User: The target is a bacterial DUF5615 domain-containing protein.

Target sequence: MRLLIDECLPQRVKFLFAEAGHDCQTVREAGLSGKENGELLAAADNKFDVLLTIDNNIRHQQSLAGRKIAILIIRPLSSDLEDIRPHVPEALRALRTIQPGQFVEVGIVP

Starting nanobody, numbered sequentially: DVQLQASGGGSVQAGGSLRLSCVASQNSTGDYDFGWYRQVPGSQRERVALIIGDYGDFAGSVEGRFTISRDNAKNSIYLQMNNLKPEDSAVYYCRAIYHSSYWGQGTQVTVSS

Predicted structure:
Amino acid sequence: MRLLIDECLPQRVKFLFAEAGHDCQTVREAGLSGKENGELLAAADNKFDVLLTIDNNIRHQQSLAGRKIAILIIRPLSSDLEDIRPHVPEALRALRTIQPGQFVEVGIVP
Amino acid sequence: DVQLQASGGGSVQAGGSLRLSCVASQNSTGDYDFGWYRQVPGSQRERVALIIGDYGDFAGSVEGRFTISRDNAKNSIYLQMNNLKPEDSAVYYCRAIYHSSYWGQGTQVTVSS
Repeated sequence: MRLLIDECLPQRVKFLFAEAGHDCQTVREAGLSGKENGELLAAADNKFDVLLTIDNNIRHQQSLAGRKIAILIIRPLSSDLEDIRPHVPEALRALRTIQPGQFVEVGIVP
Repeated sequence: DVQLQASGGGSVQAGGSLRLSCVASQNSTGDYDFGWYRQVPGSQRERVALIIGDYGDFAGSVEGRFTISRDNAKNSIYLQMNNLKPEDSAVYYCRAIYHSSYWGQGTQVTVSS
């Protein structure tokens, strides 16, 4: 899949997903830095399949109605790689079934 | 840098089995995420298998025939290759996903019809 990697994620997370065979770009690499979530999703739609993020607020702020991009949210204890890495297997499994326009959460969910 | 050595290659008849081993340096406890790759001369290197934590993935051409395991006490990753086909003939490499552009020499697998 074509993954857009939110800038809040460590660079090593990108490399894990790329090794698993996904085509990964960070928001900065895609030239989308500085966009608010609504603008980011509009610009990324049809260019990427999934936005990967740890920003839980995007689920409550944005609608994916009419969009093809999906959002995968990892809920770690912190943004440190060692707290994100244990959830990478679940995220990789979720990518096998994620559908256009879907919000999917993995990791620590309230 | 993590140094990795693949071994266990050899010649086998089609339908046979081989078990490849990958031994990592014991200096790094972060080397539990690994990949197995193969290359036929004149072709690009192909990902065969991946292990990240408890997540395993396989190329479609080997799905159901190959399995991957780890033995942390021996600092080793294993690729069990069953029901081998001539098209599985290649040099096989292992690599620590995070830490290395190092490919080493690999181990030759040759499958005869």

All structures and binding outcomes here come from computation, not measurement.

What happens to binding with the nanobody edits p.Asp31Lys, p.Asp57Glu, p.Tyr98Gly and p.His99Glu? Asp31 in CDR1 has no steady partner, and Asp57 in CDR2 forms a salt bridge with target Arg96. In CDR3, Tyr98 packs against target Arg12 and Leu16, while His99 grazes Arg12.

Reply: It likely goes down, so the starting design remains the baseline. No reliable pose emerges. Glycine gives up the ring's packing, but any of the edits could be responsible.

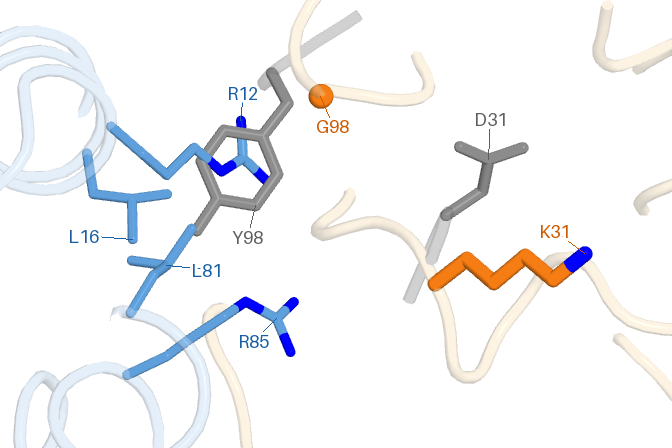
Edits p.Tyr98Gly and p.Asp31Lys, with old side chains gray, new ones orange, and target Arg12, Leu16 and Arg85 blue. Each close-up shows one of several predicted models, with close polar atoms joined by dashes; the text follows the consensus of the predictions, so the two can differ.

User: Assess whether p.Gly30Leu, p.Leu50Ile, p.Tyr55Asn and p.Ile97Glu damage binding. Gly30 brushes target Arg85, Leu50 lies against Glu19 and Ala20, and Ile97 against Glu19. Tyr55 covers target Pro89, Leu92, Arg93 and Arg96, hydrogen-bonding to the last.

Reply: They do; predicted binding suffers badly, and the placement becomes uncertain. Asparagine probably cannot cover the tyrosine's patch, and Glu97 would put a negative charge beside target Glu19.

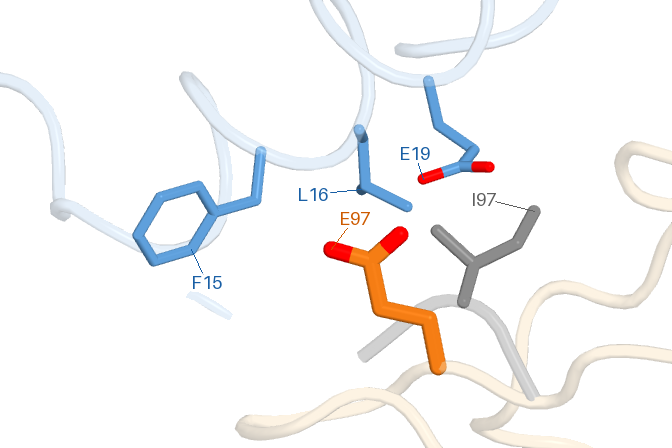
Edit p.Ile97Glu with target Phe15, Leu16 and Glu19.

User: Say whether p.Ile52Pro, p.Tyr55Asn, p.Ile97Leu and p.Tyr98Ser raise binding. Ile52 in CDR2 nestles against target Leu16 and Leu92; the others touch the target as before.

Reply: They don't; they lower predicted binding sharply, leaving no dependable pose. Removing both aromatic rings plausibly strips away much of the packing, and proline may distort CDR2.

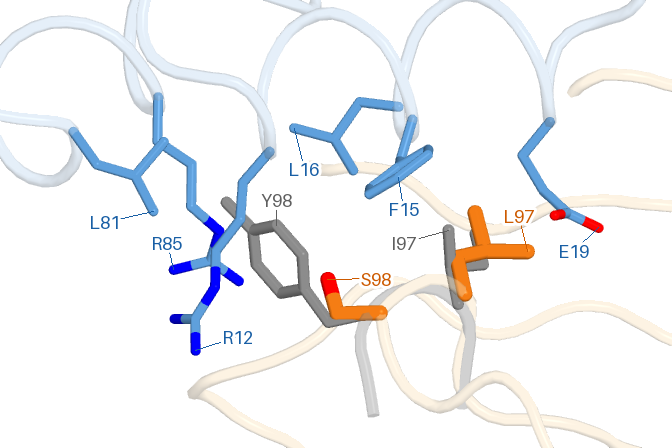
Edits p.Tyr98Ser and p.Ile97Leu with target Arg12, Leu16 and Glu19.

User: In what direction, if any, would p.Tyr55Ile and p.Tyr98Leu move binding? These rings rest on the target's Pro89 to Arg96 patch and its Arg12 and Leu16, respectively.

Reply: Downward, by the prediction, with no trustworthy pose. Both replacements are hydrophobic, so greasiness alone seems insufficient at one or both sites. Isoleucine also cannot supply the hydrogen bond of Tyr55.

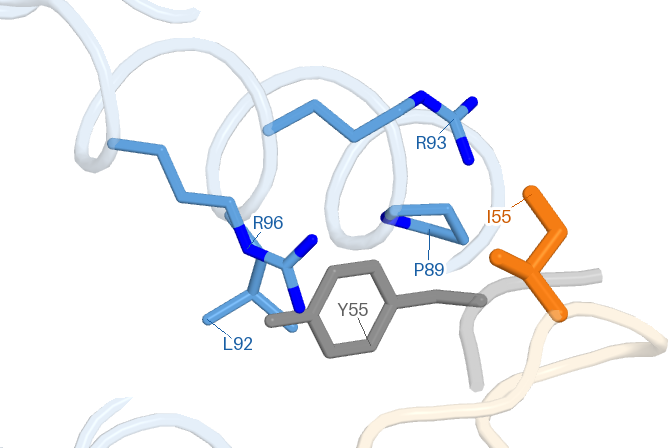
Edit p.Tyr55Ile with target Pro89, Leu92, Arg93 and Arg96.

User: True or false: p.Ile52Trp and p.Arg95Lys would boost affinity. Ile52 contacts target Leu16 and Leu92, and Arg95 in CDR3 forms a salt bridge with target Glu19.

Reply: False; computed affinity falls steeply, and the pose is unresolved. Tryptophan may fit poorly between the leucines, while lysine keeps the charge but lacks arginine's reach.

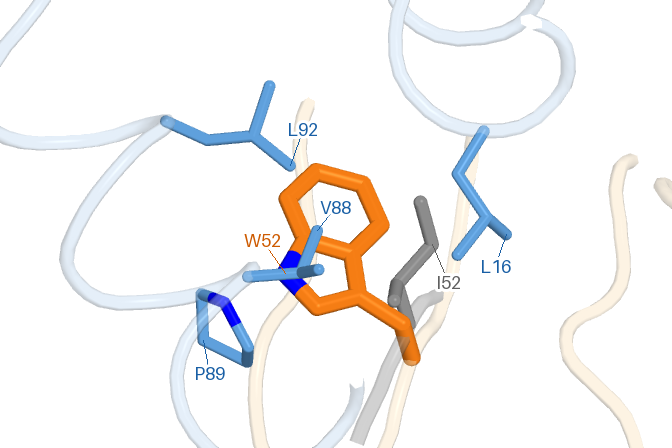
Edit p.Ile52Trp with target Leu16, Val88, Pro89 and Leu92.

User: What happens to binding in the p.Asp31Arg, p.Gly56Leu variant? Asp31 has no lasting contact, and Gly56 in CDR2 only skims target Arg96.

Reply: It likely goes up, and this becomes the baseline. Arg31 makes backbone hydrogen bonds with target Arg12 and Arg85, and Leu56 makes one with Arg96. Since these involve backbone, the edits may help by settling the loops, even though nanobody Arg70 now sits near the like-charged target Arg85.

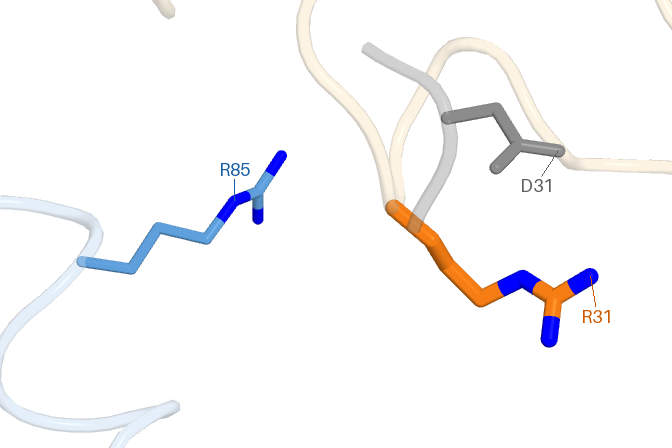
Edit p.Asp31Arg with target Arg85.

User: Assess whether p.Gly53Ile, p.Phe58Tyr, p.Tyr98Gly and p.His99Asp damage binding. In CDR2, Gly53 grazes target Pro89 and Phe58 has no stable partner. Tyr98 and His99 now just brush target Phe15.

Reply: They don't; modelled binding improves, and all are carried forward. Ile53 packs against target Arg85, Pro86 and Pro89, plausibly filling space that glycine leaves empty. Gly98 and Asp99 touch lightly, and Tyr58 stays unengaged. Ile97 gains a backbone hydrogen bond with target Arg12, while Arg31 loses its bond to Arg85 and Ile52 its contact with Leu92. The ring at 98 appears dispensable here.

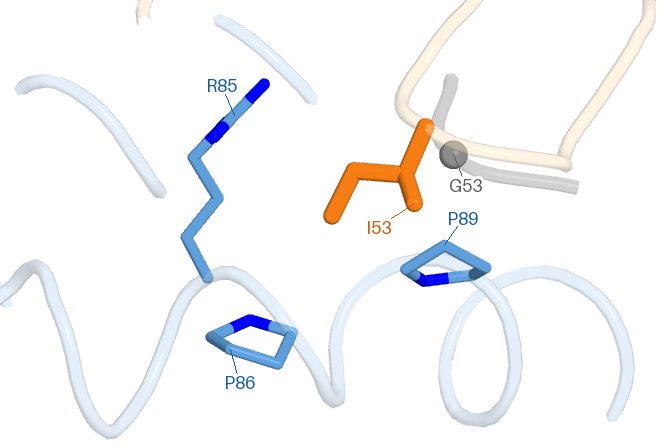
Edit p.Gly53Ile with target Arg85, Pro86 and Pro89.

User: Say whether p.Arg31Lys, p.Ile52Glu, p.Tyr55Gly and p.Arg95His raise binding. Arg31 has a backbone hydrogen bond with target Arg12, Ile52 touches Leu16, Tyr55 covers Pro89, Leu92 and Arg93, and Arg95 pairs with Glu19.

Reply: They don't; expected binding drops heavily, without a credible pose. Glutamate would press a charge against target Leu16, glycine removes the ring, and histidine is a short, mostly neutral partner for Glu19.

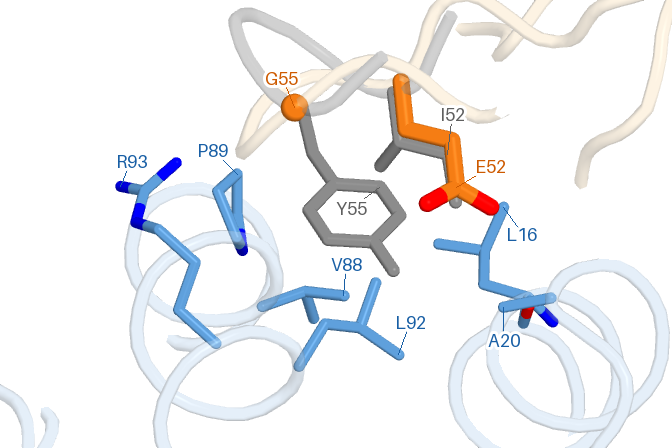
Edits p.Tyr55Gly and p.Ile52Glu with target Leu16, Pro89, Leu92 and Arg93.

User: Which way, if any, would p.Arg31Gly, p.Tyr55Arg, p.Arg95Asn and p.Asp99Asn move binding? Asp99 skims target Arg12; the others have the contacts just described.

Reply: Far downward in the prediction, which finds no settled pose. Arg55 would bring positive charge toward target Arg93, and Asn95 cannot form a salt bridge; either could contribute.

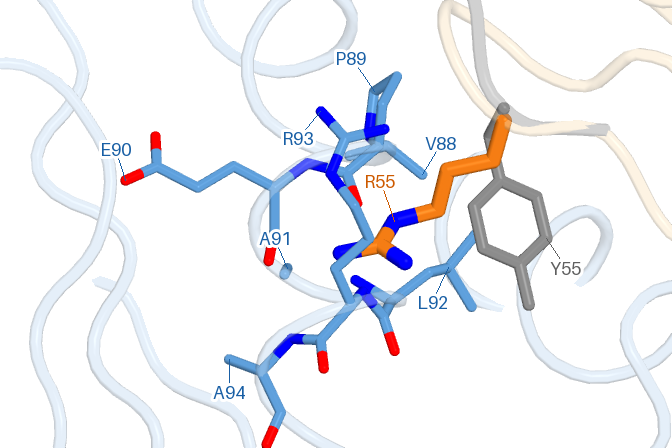
Edit p.Tyr55Arg with target Pro89, Leu92 and Arg93.

User: True or false: p.Asp33Gln, p.Ile53Tyr, p.Ile97Tyr and p.Ser100Val would boost affinity. Asp33 in CDR1 bridges to target Arg12 and Arg85 and touches Leu16. Ile53 rests on target Arg85, Pro86 and Pro89. Ile97 meets target Phe15 and has a backbone bond with Arg12; Ser100 is unengaged.

Reply: False; predicted affinity plunges, and the docking is unclear. Neutral glutamine forfeits the salt bridges, and the tyrosines may crowd sites that accommodate isoleucine.

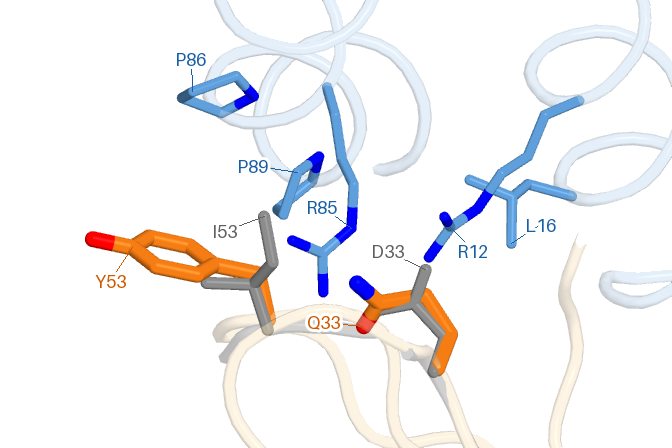
Edits p.Ile53Tyr and p.Asp33Gln with target Arg12, Arg85, Pro86 and Pro89.

User: What happens with p.Gly30Arg, p.Arg31Lys, p.Asp57Ala and p.Asp99Glu? Arg31 has its backbone bond with target Arg12, while Gly30, Asp57 and Asp99 lightly touch target Arg85, Ala20 and Arg12, respectively.

Reply: Binding likely stays put, and the baseline is unchanged. Lys31 keeps the backbone bond, Arg30 only grazes target Arg85, Glu99 brushes Arg12 and Leu81, and Ala57 has no steady contact. Little of substance changes, which may explain the tie.

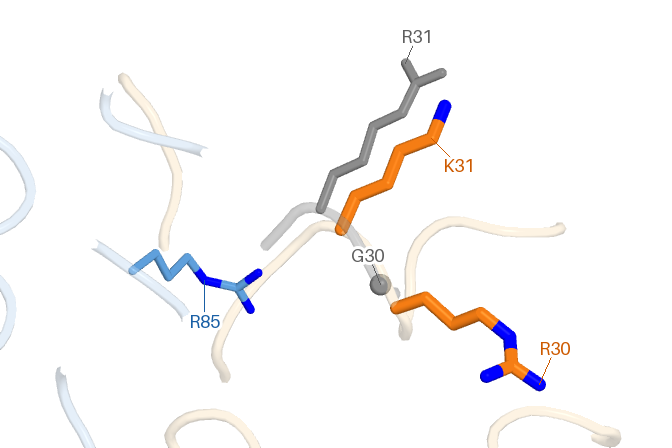
Edits p.Arg31Lys and p.Gly30Arg with target Arg85.

User: Assess whether p.Gly30Arg, p.Asp99Glu, p.Ser100Gly and p.Ser101Pro damage binding. Gly30 and Asp99 skim target Arg85 and Arg12. In CDR3, Ser100 has no regular partner and Ser101 grazes target Phe15.

Reply: They don't; computed binding improves, making this the baseline. Arg30 forms a backbone hydrogen bond with target Arg85, and Glu99 a salt bridge with Arg12. Nanobody Tyr32, Tyr37 and Ile97 gain packing on target Arg12, Glu19 and Leu16, respectively. Meanwhile, Asp33 and Ile97 lose their bonds to Arg12, and Arg95 its bridge to Glu19.

Arg30 and Glu99 also appear in the previous variant, so context seems to matter. Gly100 and Pro101 have no steady contacts but may reshape CDR3 so that the glutamate reaches its partner.

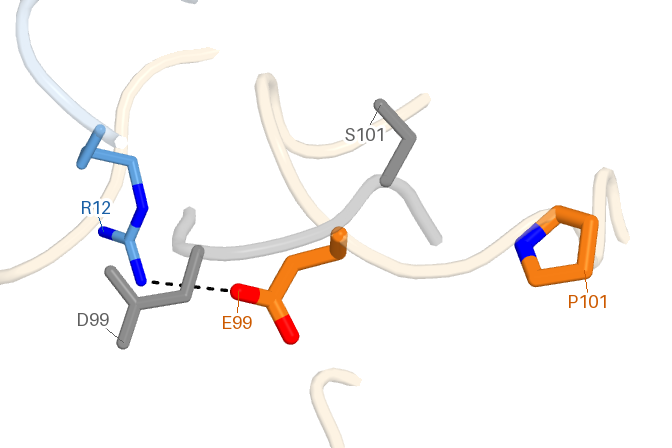
Edits p.Asp99Glu and p.Ser101Pro with target Arg12.

User: Say whether p.Arg30Ser, p.Arg31Asp, p.Leu56Ile and p.Pro101Gly raise binding. Arg30 has its backbone bond with target Arg85, Arg31 now only brushes Arg12 and Arg85, Leu56 grazes Arg96, and Pro101 has no stable contact.

Reply: They don't; they lower modelled binding. Asp31 makes a backbone bond with target Arg12 and Ile56 still grazes Arg96, but Ser30 merely skims Arg85, and Glu99 loses its salt bridge. Flexible Gly101, itself unengaged, may loosen CDR3.

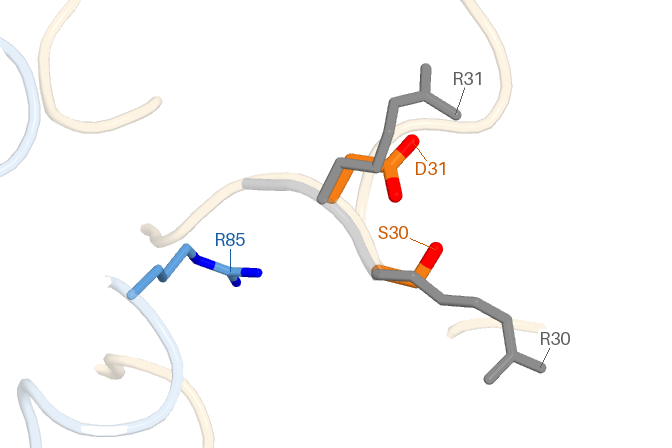
Edits p.Arg31Asp and p.Arg30Ser with target Arg85.

User: In what direction, if any, would p.Tyr32Arg, p.Asp33Asn, p.Ile53Gly and p.Gly98Tyr move binding? Tyr32 in CDR1 leans on target Arg12 and has a backbone bond with Arg85. Asp33 touches target Leu16 and bridges to Arg85, Ile53 covers Arg85, Pro86 and Pro89, and Gly98 brushes Phe15.

Reply: Steeply downward, as predicted, with no convincing pose. Adding a positive charge and removing a negative one probably suits the target's arginines poorly, and Gly53 surrenders packing.

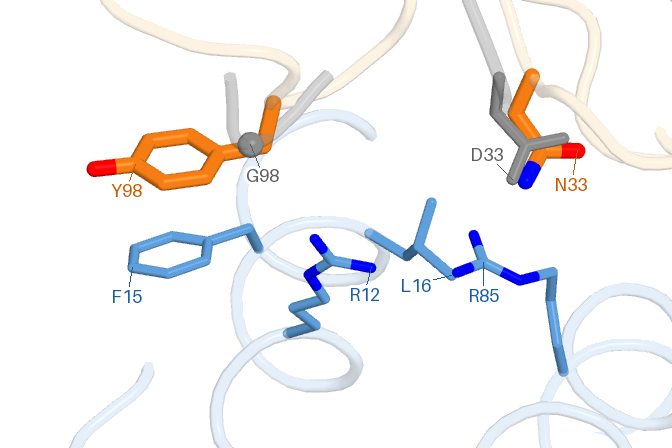
Edits p.Gly98Tyr and p.Asp33Asn with target Arg12, Phe15, Leu16 and Arg85.

User: True or false: p.Ile52Val and p.Tyr55Pro would boost affinity. Ile52 touches target Leu16; Tyr55 covers Pro89, Leu92, Arg93 and Arg96 and hydrogen-bonds to Arg96.

Reply: False; expected affinity goes far down, and no firm pose remains. Valine is a modest trim, so proline, which removes the aromatic ring and constrains the backbone, is the likelier but unproven cause.

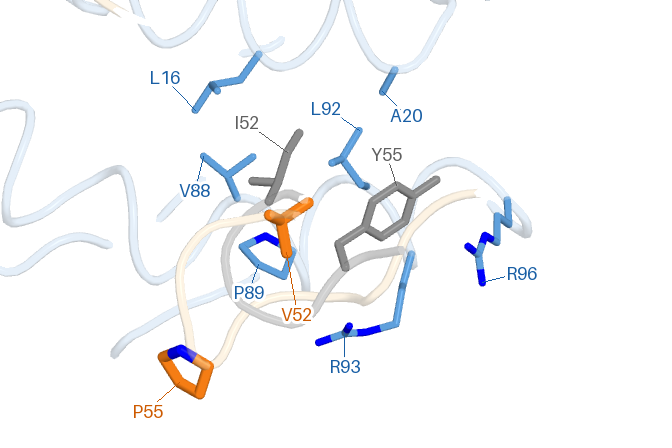
Edits p.Tyr55Pro and p.Ile52Val with target Leu16, Pro89, Leu92 and Arg96.

User: What happens with p.Arg30Leu and p.Ile52Met? Arg30 has the backbone bond with target Arg85, and Ile52 rests on target Leu16.

Reply: Binding likely goes down a long way. Yet Leu30 keeps the bond, Met52 reaches both target Leu16 and Leu92, and only the packing of Ile97 on target Phe15 disappears. The contacts don't explain so large a drop.

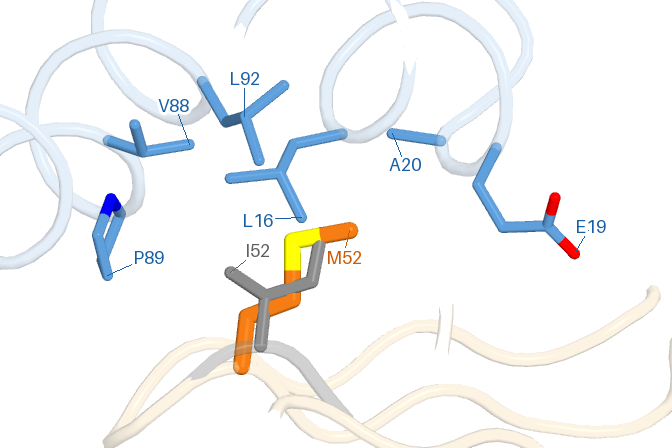
Edit p.Ile52Met with target Leu16 and Leu92.

User: Assess whether p.Tyr32Asp and p.Asp57Asn damage binding. Tyr32 packs against target Arg12 and has a backbone bond with Arg85; Asp57 skims target Ala20.

Reply: They do; predicted binding suffers. Asp32 only grazes those arginines, and Asn57 brushes target Ala20 and Arg96. Asp33 regains its bridge to target Arg12 and Arg70 moves clear of Arg85, but Arg30 loses its bond to Arg85 and Ile97 its packing on Phe15. The ring at 32 seems more useful than a complementary charge.

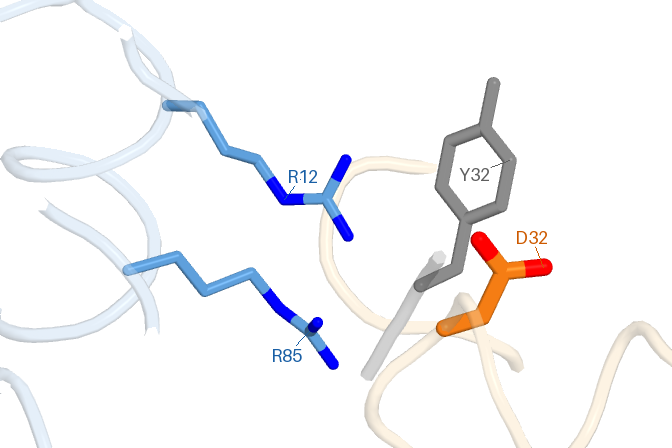
Edit p.Tyr32Asp with target Arg12 and Arg85.

User: Say whether p.Tyr32Leu, p.Ile52Tyr, p.Tyr55Thr and p.Leu56Tyr raise binding. Tyr32 engages target Arg12 and Arg85, Ile52 meets Leu16, Tyr55 covers its usual patch, and Leu56 grazes Arg96.

Reply: They don't; computed binding is much lower, and the pose is doubtful. New rings at 52 and 56 apparently cannot make up for those removed at 32 and 55, and may fit poorly themselves.

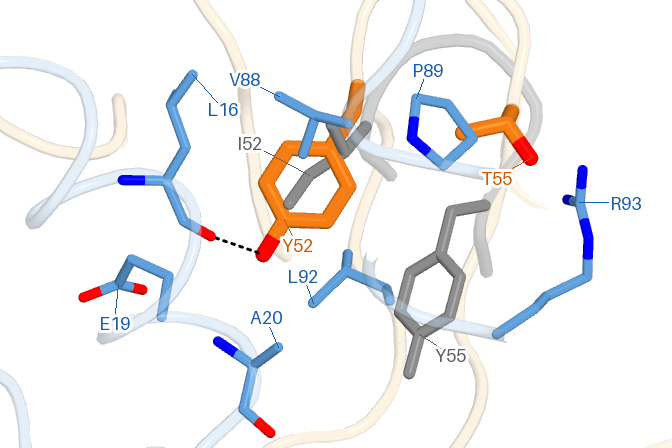
Edits p.Ile52Tyr and p.Tyr55Thr with target Leu16, Pro89, Leu92 and Arg93.

User: Which way, if any, would p.Leu50Glu, p.Ile53Ser, p.Asp57Tyr and p.Gly98Asn move binding? Leu50 lies against target Glu19 and Ala20, and Ile53 against Arg85, Pro86 and Pro89. Asp57 and Gly98 brush target Ala20 and Phe15.

Reply: Sharply downward in the model, with no reliable placement. Glu50 would probably repel target Glu19, and small, polar serine would cover the prolines poorly.

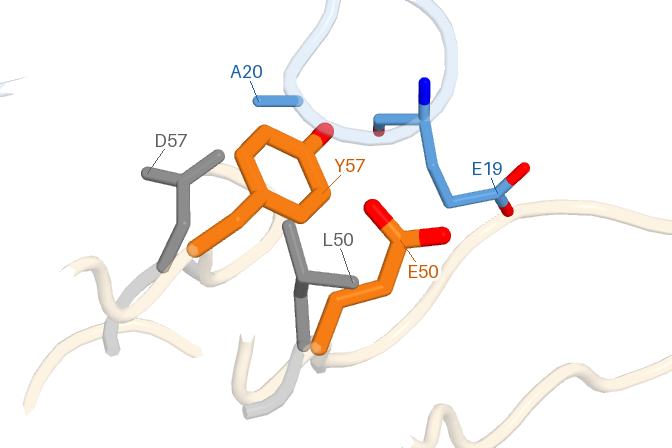
Edits p.Leu50Glu and p.Asp57Tyr with target Glu19 and Ala20.

User: Which design comes out best, and what does this target want?

Reply: The best carries p.Gly30Arg, p.Asp31Arg, p.Gly53Ile, p.Gly56Leu, p.Phe58Tyr, p.Tyr98Gly, p.His99Glu, p.Ser100Gly and p.Ser101Pro. Its predicted binding is far better than the starting design's, with moderate confidence in the interface.

Final sequence: DVQLQASGGGSVQAGGSLRLSCVASQNSTRRYDFGWYRQVPGSQRERVALIIIDYLDYAGSVEGRFTISRDNAKNSIYLQMNNLKPEDSAVYYCRAIGEGPYWGQGTQVTVSS

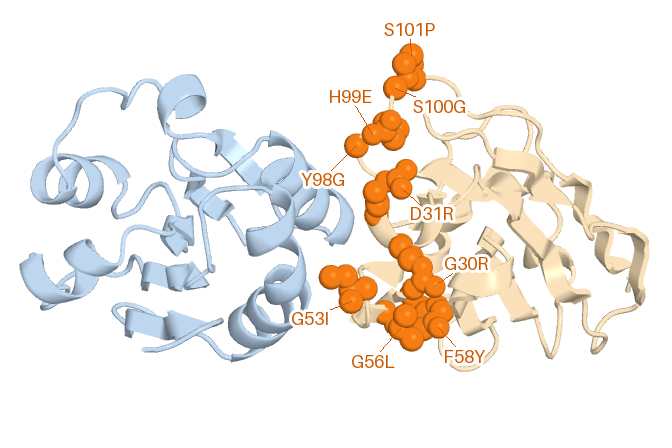
The final complex, with the target pale blue, the nanobody pale orange, and side chains that differ from the start as orange spheres.

The predictions favor hydrophobic packing on the target's helices, combined with acidic partners for its arginines. Nanobody Tyr55 supplies a ring over target Pro89, Leu92, Arg93 and Arg96, and Tyr32 another against Arg12. Aliphatic side chains cover the rest: Leu50 on target Glu19 and Ala20, Ile52 on Leu16, Ile53 on Arg85, Pro86 and Pro89, and Ile97 on Phe15, Leu16 and Glu19.

Nanobody Asp33, Asp54 and Glu99 pair with target Arg85, Arg93 and Arg12, respectively. Arg30 adds a backbone hydrogen bond with Arg85, and framework Tyr37 and Arg47 hydrogen-bond to target Glu19.

Every variant replacing Tyr32, Asp33, Ile52, Tyr55 or Arg95 fares worse, though always alongside other edits, so individual blame is uncertain. The predictions favor keeping those residues, avoiding acids beside target Glu19, and keeping charged or small polar side chains off the hydrophobic contacts.